# Editing a nanobody against a DUF2092 protein

The target is a DUF2092 domain-containing protein from an Alphaproteobacteria bacterium.

Target sequence: MGQTLRAQQFSFQAKTIRVYAENNGEPLHIFHTLKVIVDRPSRAAAEVTGDDGEDKLIFDGKTLTLFSVTDKKYVSIPVPEGTIERMLKEAVGRIGVDFPLADFLSDAPNKAFLTGVTSGRVVNTVTIDGAPYLHLFFSQPPGIELELWVGKSEQALPRRLIVTYRSLPGEPNFIAEFSDWNFSVHPSDSDFTFQPPPGAVQVALKPPAATPPTKGKGSKQ

Starting nanobody, numbered sequentially: QVQLVESGGGLVQAGGSLRLSCAASRSKYIVYSMGWYRQAPGKQRELVADINMYDETNYADSVKGRFTIARDNAKNTAYLQMNSLKPEDTAVYYCNAELRGFFPRDLWGQGTQVTVSS

Backbone model:
């Protein structure tokens, strides 16, 4: 997995599900489609669309833009050094963008994914759509459980990820199913250019708290 | 739309107590953190206390030992117990909630006046 995702250029999709509990404790689900394009070392774009609207992340090598299409609001953040790795530290670590799949964009995806993990095991081998996958299980504090399905081929591509938060009420989870891996993508400059649409308003970020947010997958650092 | 409903302010004598509450309406978003900021006339808004969804708390030095924040995650409600109030605590107190999402979203309450008389 980690060596394949260190490729200079690639794209993928994921269908994702989040569970939340309403005030009465009922577990309700929100569905999204995530699309990601990576142009190492300095450009990346992601968009999330689904039940609650559409958000975009665009990094052009100088500026990280976070855009809520639904709210017509965007934030522009300068990124020193101009790398995807630095951008991820700003987005996930400092700003707290909820991007559970961010580890797959890291310069060292296996290392990023395993950060904080205290134990791991192979669960089994399964067949998904006629192809064999390893089912892996990992634990990390505080009560976070990770399941990853990776292809048994040399590429070892992720097929499915489940993150379960055992320490939260209702033990909510995040589920991703990956598709449309493309290592022959030819990104254009327009894929990484943000032009504010009519009516979009630039907003400022709230200053970060003195204590960093508590660890979660994709939200740590 | 997610809204914050604030209650609990008022006038109190020095040494007294007040309890503020702030409830976030039902939301498709996870309410990651909740807290209070305060603003006295002619001063900048400052953090008083916050609490995240794992019950980790953060307090301004000026209120440590006197104020206690707690939250009920099932109700998306936070409570600020303010004890041993001083005239210096007089301010408008604003509830804040941080929603977890791909785009960072903050909500602010309308503010609640707390007045501490000597």
């Amino acid at each position: 997995m980690g060596q394949t995702l260190r490729a200079q250029q690639f794209s993928f999709q994921a269908k994702t599900i989040r569970v939340y509990a309403e005030n009465n404790g009922e577990p309700l689900h929100i569905f999204h489609t995530l699309k990601v394009i990576v142009d190492r070392p300095s450009r990346a774009a992601a968009e999330v669309t689904g039940d609650d609207g559409e958000d975009k992340l665009i990094f052009d090598g100088k500026t990280l833009t976070l855009f809520s299409v639904t709210d017509k609001k965007y934030v522009s953040i300068p990124v020193p050094e101009g790398t995807i790795e630095r951008m991820l530290k700003e987005a996930v670590g400092r700003i707290g963008v909820d991007f559970p799949l961010a580890d797959f964009l890291s310069d060292a995806p296996n290392k990023a994914f395993l950060t904080g993990v205290t134990s791991g095991r192979v669960v089994n081998t399964v067949t998904i759509d006629g192809a064999p996958y390893l089912h892996l299980f990992f634990s990390q504090p505080p009560g976070i459980e990770l399941e990853l399905w990776v292809g048994k081929s040399e590429q070892a591509l992720p097929r499915r990820l489940i993150v379960t938060y055992r320490s939260l009420p209702g033990e909510p989870n995040f589920i991703a199913e990956f598709s449309d891996w493309n290592f022959s993508v030819h990104p254009s400059d327009s894929d990484f250019t943000f032009q504010p649409p009519p009516g979009a308003v630039q907003v400022a970020l709230k200053p970060p708290a003195a204590t960093p947010p508590t660890k979660g997958k994709g939200s740590k650092q | 739309q997610v809204q914050l409903v604030e209650s609990g302010g008022g006038l109190v004598q020095a040494g007294g107590s007040l309890r503020l509450s702030c409830a976030a309406s039902r939301s498709k978003y996870i309410v990651y953190s909740m807290g209070w900021y305060r603003q006295a006339p002619g001063k900048q808004r400052e953090l008083v206390a916050d609490i995240n969804m794992y019950d980790e708390t953060n307090y301004a030095d000026s209120v440590k030992g006197r104020f206690t924040i707690a939250r009920d995650n099932a109700k998306n409600t936070a409570y600020l117990q303010m004890n041993s109030l001083k005239p210096e605590d007089t301010a408008v107190y604003y509830c804040n909630a941080e929603l977890r999402g791909f785009f960072p979203r903050d909500l602010w309450g309308q503010g609640t006046q707390v007045t501490v008389s000597s």

Every structure and outcome here is a model's prediction of the interface, not a laboratory measurement.

## 1. What do M53R in CDR2 and F102L in CDR3 do?

Predicted binding is about unchanged, so the starting design remains the reference. The binder's Phe102 lies against a largely hydrophobic patch formed by target Val48, Asp55, Lys56, Leu57, Val97 and Phe99. The smaller leucine keeps much of this, giving up Val48 and Val97 but reaching Ala46. Binder Met53 rests on target Leu168, which arginine only grazes.

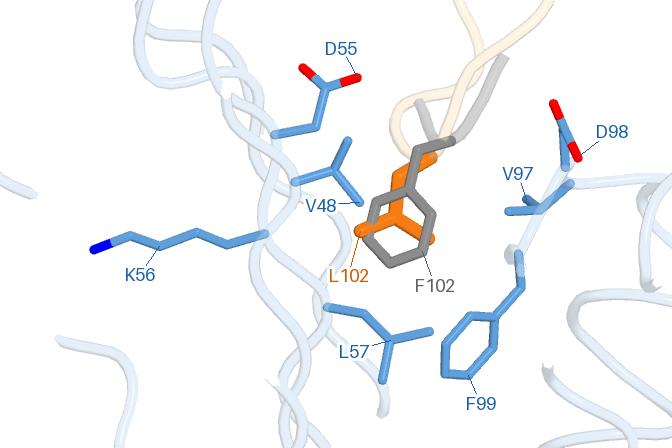
F102L near target Val48, Leu57 and Phe99, with the old side chain gray, the new one orange and target residues blue. Only one of the repeated predictions is pictured each time, with dashes for its possible hydrogen bonds; the text goes by what most predictions agree on, which may be fewer bonds.

## 2. How do Y32L, N58D and F102D fare?

Together they are predicted to diminish binding sharply, and are dropped. The model cannot place this variant reliably. Binder Tyr32 in CDR1 and Asn58 in CDR2 had little contact to lose, so suspicion falls on Asp102, which would bring a negative charge among hydrophobic side chains and near target Asp55. That remains an inference.

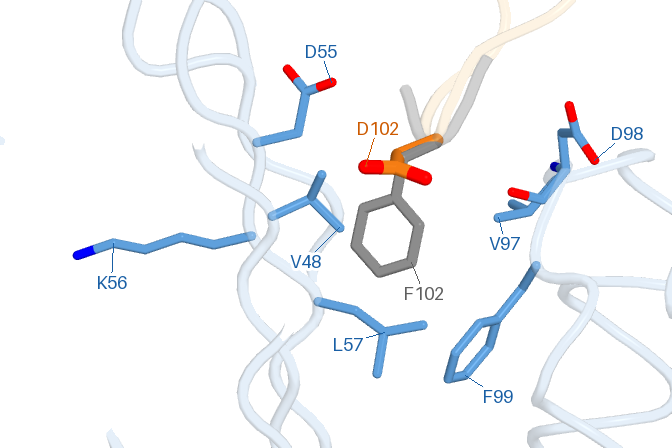
F102D laid onto the earlier pose, among target Val48, Asp55, Leu57 and Phe99.

## 3. What about I30P in CDR1 with R105Y in CDR3?

The predicted effect is positive, and this variant becomes the reference. Binder Pro30 settles against target Tyr20, where isoleucine had no lasting contact. Binder Arg105 formed salt bridges with target Asp55 and Asp71; tyrosine replaces them with a hydrogen bond to Asp71. Those bridges appear dispensable, though either edit could supply the gain.

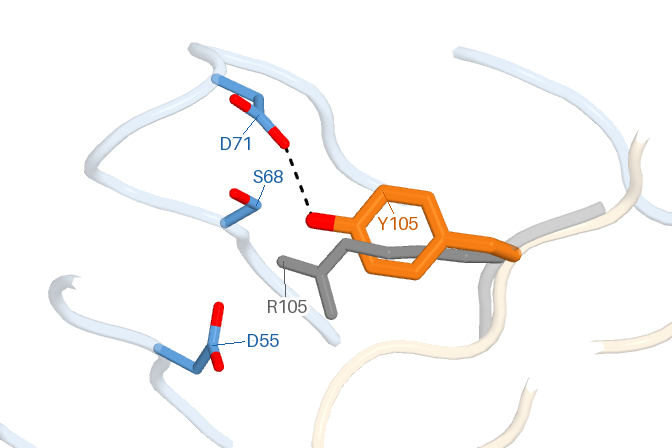
R105Y beside target Asp55, Ser68 and Asp71.

## 4. What follows from Y54F in CDR2 and D106T in CDR3?

This variant is less likely to bind, by the model, and is set aside. Binder Tyr54 touches target Pro142, Leu168 and Lys215; phenylalanine keeps Pro142 and trades the others for Tyr165. Binder Asp106 hydrogen-bonds to the backbone of target Lys206, while threonine merely rests against that residue. Each edit removes a polar group, and either might matter.

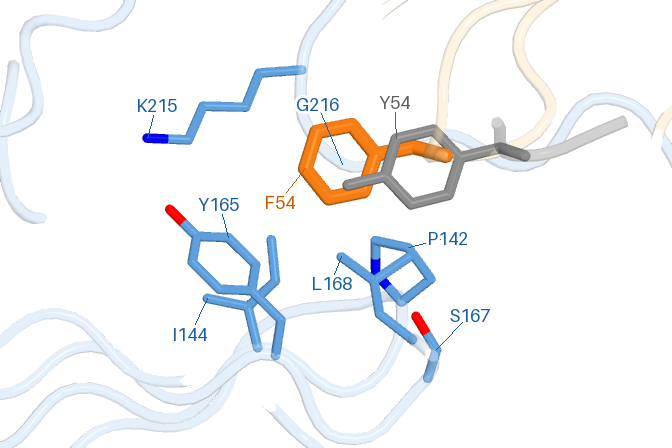
Y54F near target Pro142, Tyr165, Leu168 and Lys215.

## 5. What does M53I do by itself?

The predicted effect is neutral, and the reference stands. Isoleucine leans on target Leu168 just as methionine does, while binder Tyr32 loses touch with target Pro213. Either hydrophobic side chain seems to serve at this spot.

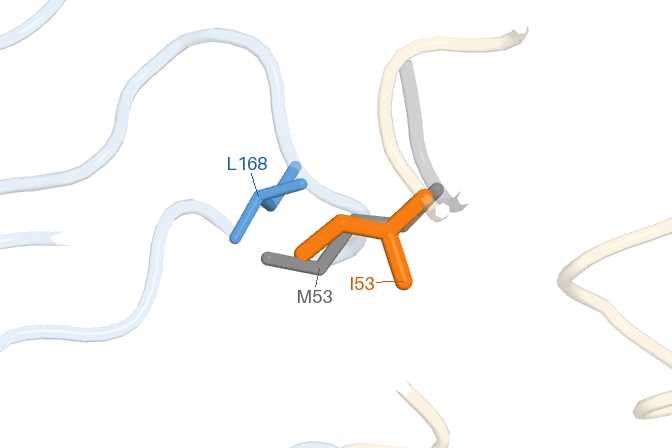
M53I next to target Leu168.

## 6. How does the model respond to Y32L with F102I?

The predicted effect is strongly negative, and neither edit is kept. No dependable pose emerges to replace the one with binder Tyr32 on target Pro213 and Phe102 in its patch. Isoleucine is hydrophobic, but branches close to the backbone and may fit poorly. Y32L also appeared in step 2, however, so it cannot be cleared.

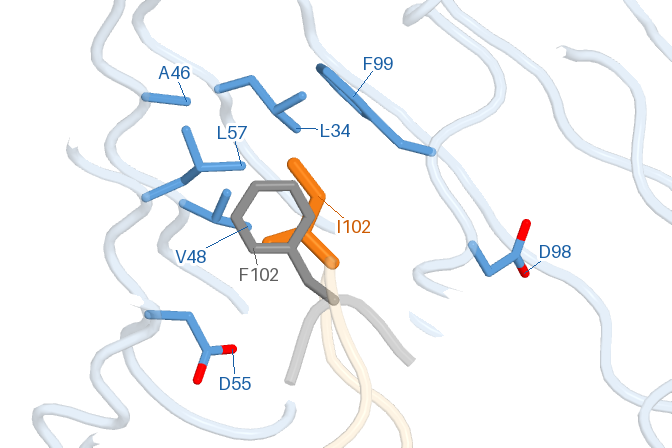
F102I among target Ala46, Val48, Leu57 and Phe99.

## 7. What happens with G101F, F102L and Y105T, all in CDR3?

The variant is much less likely to bind, by the model, and is discarded without a trustworthy pose. In the reference, binder Gly101 makes a backbone-to-backbone hydrogen bond with target Asp98, and a bulky ring could obstruct so close an approach. Threonine may also be too short to reach target Asp71 as Tyr105 does, and leucine offers less surface than Phe102. These causes cannot be separated.

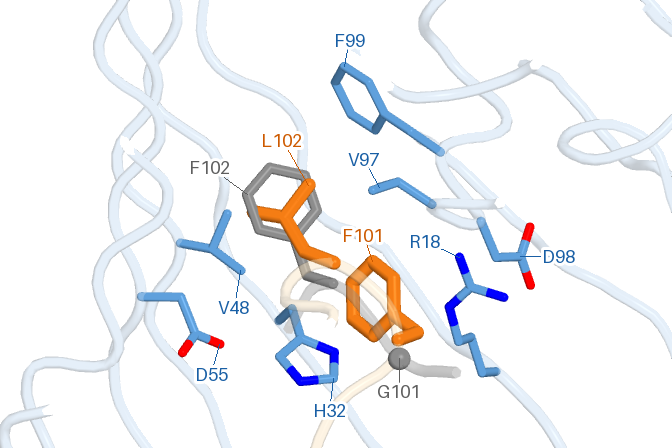
G101F and F102L near target Arg18, Val48, Asp98 and Phe99.

## 8. Does K28P in CDR1 make a difference?

Predicted binding stays about level, so the reference keeps its lysine. Binder Lys28 lies against target Ile30, whereas proline only brushes Ile30 and Tyr20. The lysine's charge apparently contributes little in this pose.

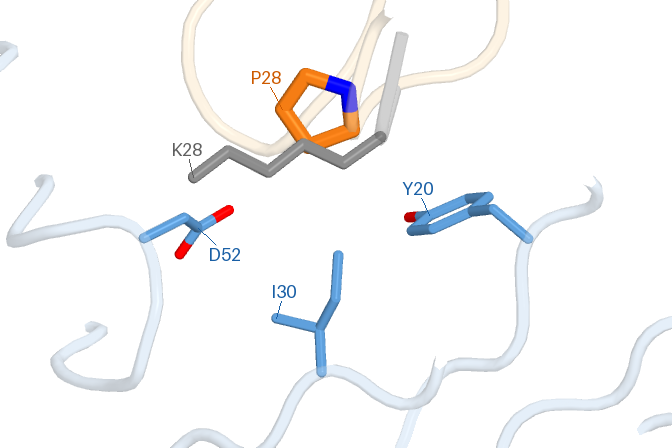
K28P near target Tyr20, Ile30 and Asp52.

## 9. What comes of Y32S in CDR1?

This edit is predicted to boost binding, giving a new reference. Serine gives up the binder tyrosine's contact with target Pro213 and makes no lasting one of its own, while binder Asp106 gains contact with target Leu205. The contacts do not clearly explain the gain; perhaps a small side chain lets the binder settle more easily.

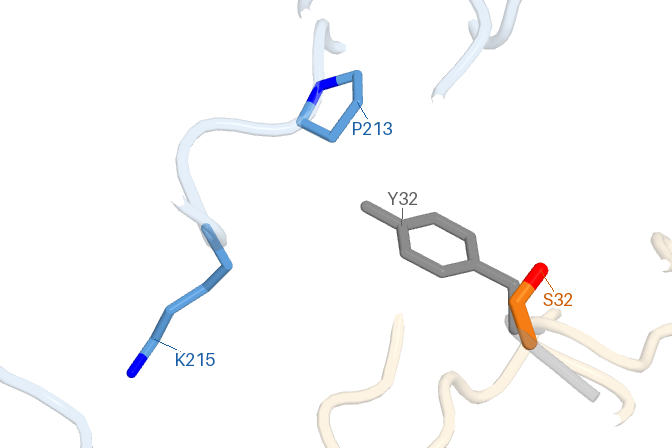
Y32S near target Pro213 and Lys215.

## 10. What does F102L do alone?

It is predicted to diminish binding greatly, and Phe102 stays. Leucine still meets target Asp55, Lys56, Leu57 and Phe99 but misses Val48, and binder Asp106 leaves target Leu205. Poorer filling of the patch is plausible, yet leucine also missed Val48 in step 1 with no net penalty. Its effect seems to depend on the rest of the binder.

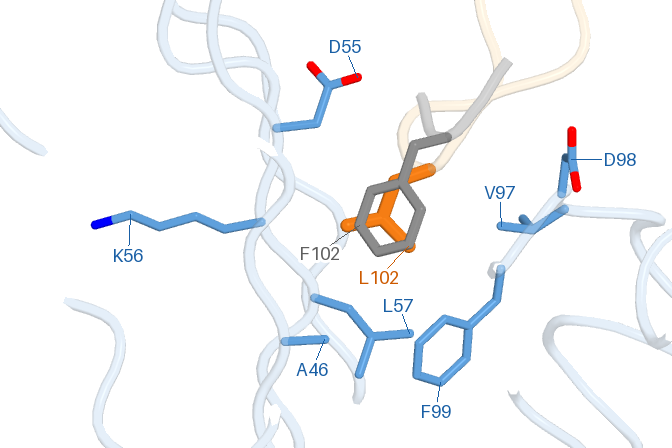
F102L beside target Asp55, Lys56, Leu57 and Phe99.

## 11. And F102L combined with K28I and Y29R in CDR1?

The combination is more likely to bind, by the model, and all three edits enter the reference. Binder Tyr29 hydrogen-bonded to target Asp52; arginine bonds to that residue's backbone and forms salt bridges with Asp52 and Asp55, a natural match for this acidic area. Binder Ile28 keeps lysine's contacts with target Ile30 and Asp52 and adds Asp51.

The pose shifts, and binder Leu102 now covers the same residues as phenylalanine, including target Val48, while its backbone hydrogen-bonds to Asp55. Binder Met53 moves from target Leu168 to Ala21. Given step 10, the CDR1 edits probably make leucine workable, though their shares are unknown.

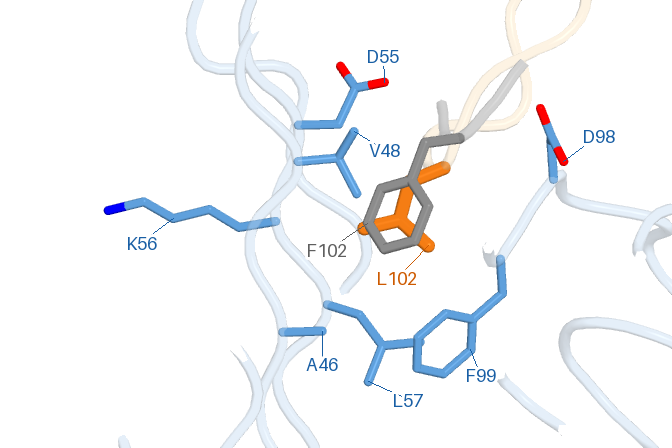
F102L among target Val48, Asp55, Leu57 and Phe99.

## 12. Do Y54N and E56N in CDR2 matter?

The predicted effect is roughly nil, and they are not adopted. Binder Tyr54 touched target Gln221, and Glu56 hydrogen-bonded to the backbone of target Gly216. Neither asparagine holds a contact, which suggests that these links to the target's tail count for little in this pose.

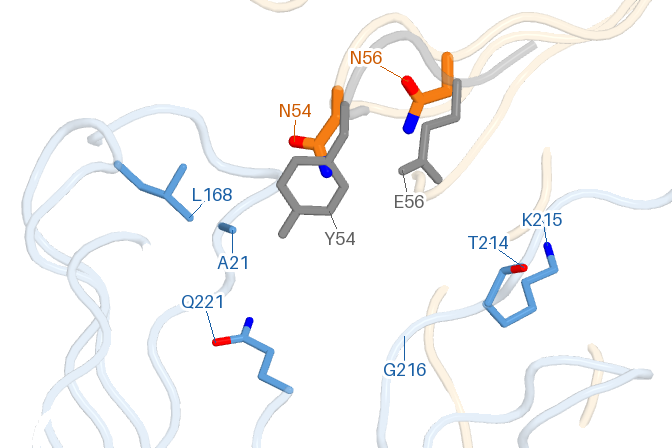
Y54N and E56N near target Leu168, Gly216 and Gln221.

## 13. Where do I28F, P104E and Y105H lead?

They are predicted to diminish binding severely, leaving no credible pose, and the reference is retained. Binder Pro104 in CDR3 sits among target Leu66, Val75, Ile95, Val97 and Leu205, a hydrophobic setting likely to disfavor glutamate. Histidine may miss the hydrogen bonds that binder Tyr105 now makes to target Asp55 and Ser68, and Phe28 could crowd target Ile30. No single culprit is established.

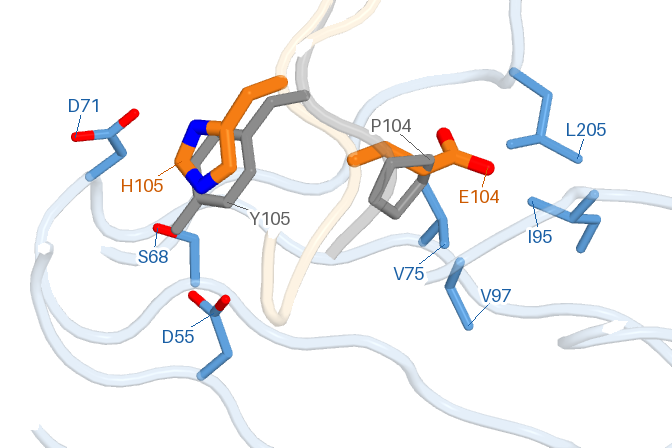
P104E and Y105H laid onto the earlier pose, near target Asp55, Ser68, Val75, Ile95 and Leu205.

## 14. What does M53I do alongside E98D in CDR3?

The predicted effect is positive, and both edits are carried forward. Binder Ile53 lies on helical Ala21 and Glu22 of the target, as methionine did. The shorter binder Asp98 keeps glutamate's salt bridge to target Lys206 but sheds the packing. In CDR1, Pro30 gains contact with target Asn23, and Ser32 with target Glu22. The benefit may come from this subtle reseating. Step 5 tested M53I against a different surface, so it cannot assign the credit.

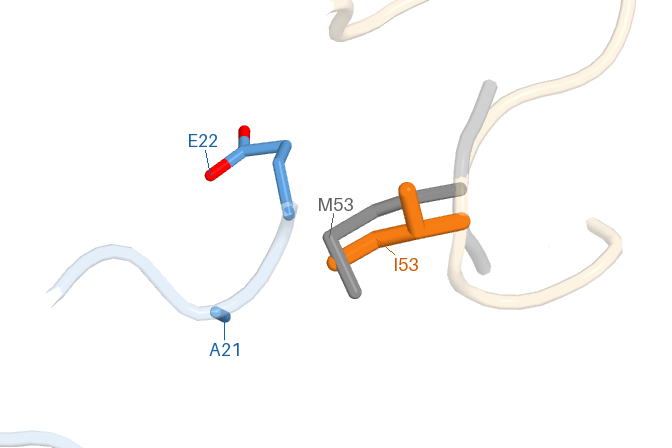
M53I beside target Ala21 and Glu22.

## 15. How about T57F in CDR2 with L102M and P104R?

This variant is far less likely to bind, by the model, and is left behind. The pose shifts, and binder Phe57 reaches target Thr214 and Gly216, where threonine had no stable partner. But Met102 leaves target Leu57 and Phe99 for His32, Leu34 and Val48. Arg104 loses proline's hydrophobic contacts and, despite bonding to the backbone of target Ile95, sits near the similarly charged Lys206. Disrupting CDR3 probably outweighs the new contacts.

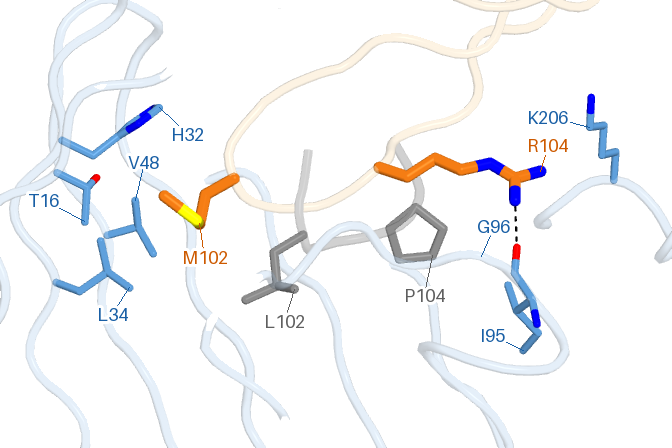
L102M and P104R with the old binder laid onto the new pose, near target His32, Leu34, Val48, Ile95 and Lys206.

## 16. What results from D50N in CDR2 and Y105V?

The predicted effect is heavily negative, so the reference is unchanged. Binder Asp50 had no regular partner, and asparagine just skims target Ala209. Val105 loses tyrosine's packing and hydrogen bonds with target Asp55 and Ser68, and binder Arg29 loses its salt bridge to Asp55. A short, nonpolar side chain at 105 is the likelier cause, although D50N is not tested separately.

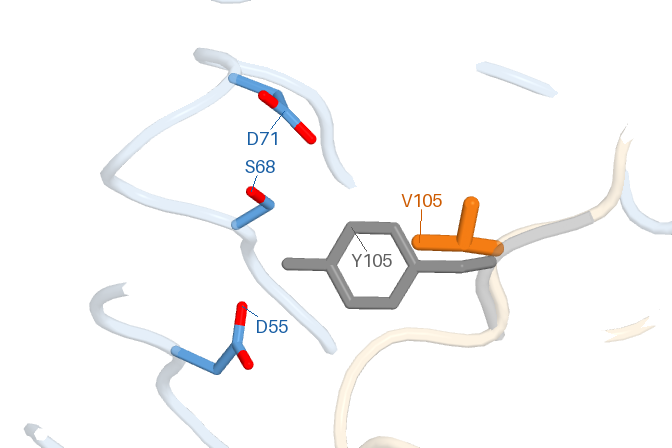
Y105V near target Asp55, Ser68 and Asp71.

## What does this target want from a binder?

The best design comes from step 14 and carries K28I, Y29R, I30P, Y32S, M53I, E98D, F102L and R105Y. The model places it confidently and rates it far more likely to bind than the start.

Final sequence: QVQLVESGGGLVQAGGSLRLSCAASRSIRPVSSMGWYRQAPGKQRELVADINIYDETNYADSVKGRFTIARDNAKNTAYLQMNSLKPEDTAVYYCNADLRGLFPYDLWGQGTQVTVSS

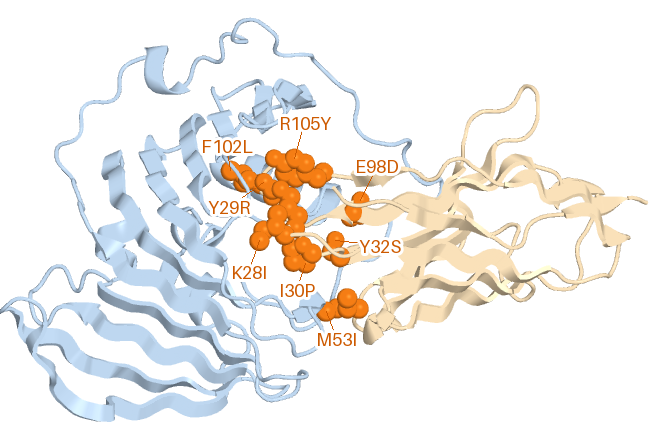
The final complex, with the target pale blue, the binder pale orange and the side chains that differ from the start as orange spheres.

The predictions favor an interface centered on CDR3. Binder Gly101 pairs with the backbone of target Asp98, and position 102 needs a hydrophobic side chain against Leu57 and Phe99: phenylalanine, or leucine when accompanied by Ile28 and Arg29. Binder Phe103, never edited, lies across the target strands at Leu66 to Ser68 and Lys73 to Val75, while Pro104 fills the hydrophobic space beside it. Position 105 appears to want a long side chain that can hydrogen-bond, with tyrosine in the best designs.

Around this core, the favored designs match charges, with binder Arg29 facing target Asp52 and Asp55, and binder Asp98 facing target Lys206. Binder Pro30, a small Ser32 and Ile53 meet the target around Tyr20 to Asn23. Contacts from CDR2 to the tail seem less important.

The predictions argue against charge at binder positions 102 or 104, bulk at 101, and short branched residues at 105, though each warning comes from combined edits. They also favor retesting an edit when its surroundings change, since leucine at 102 is predicted to be harmful in one setting yet belongs to the best design.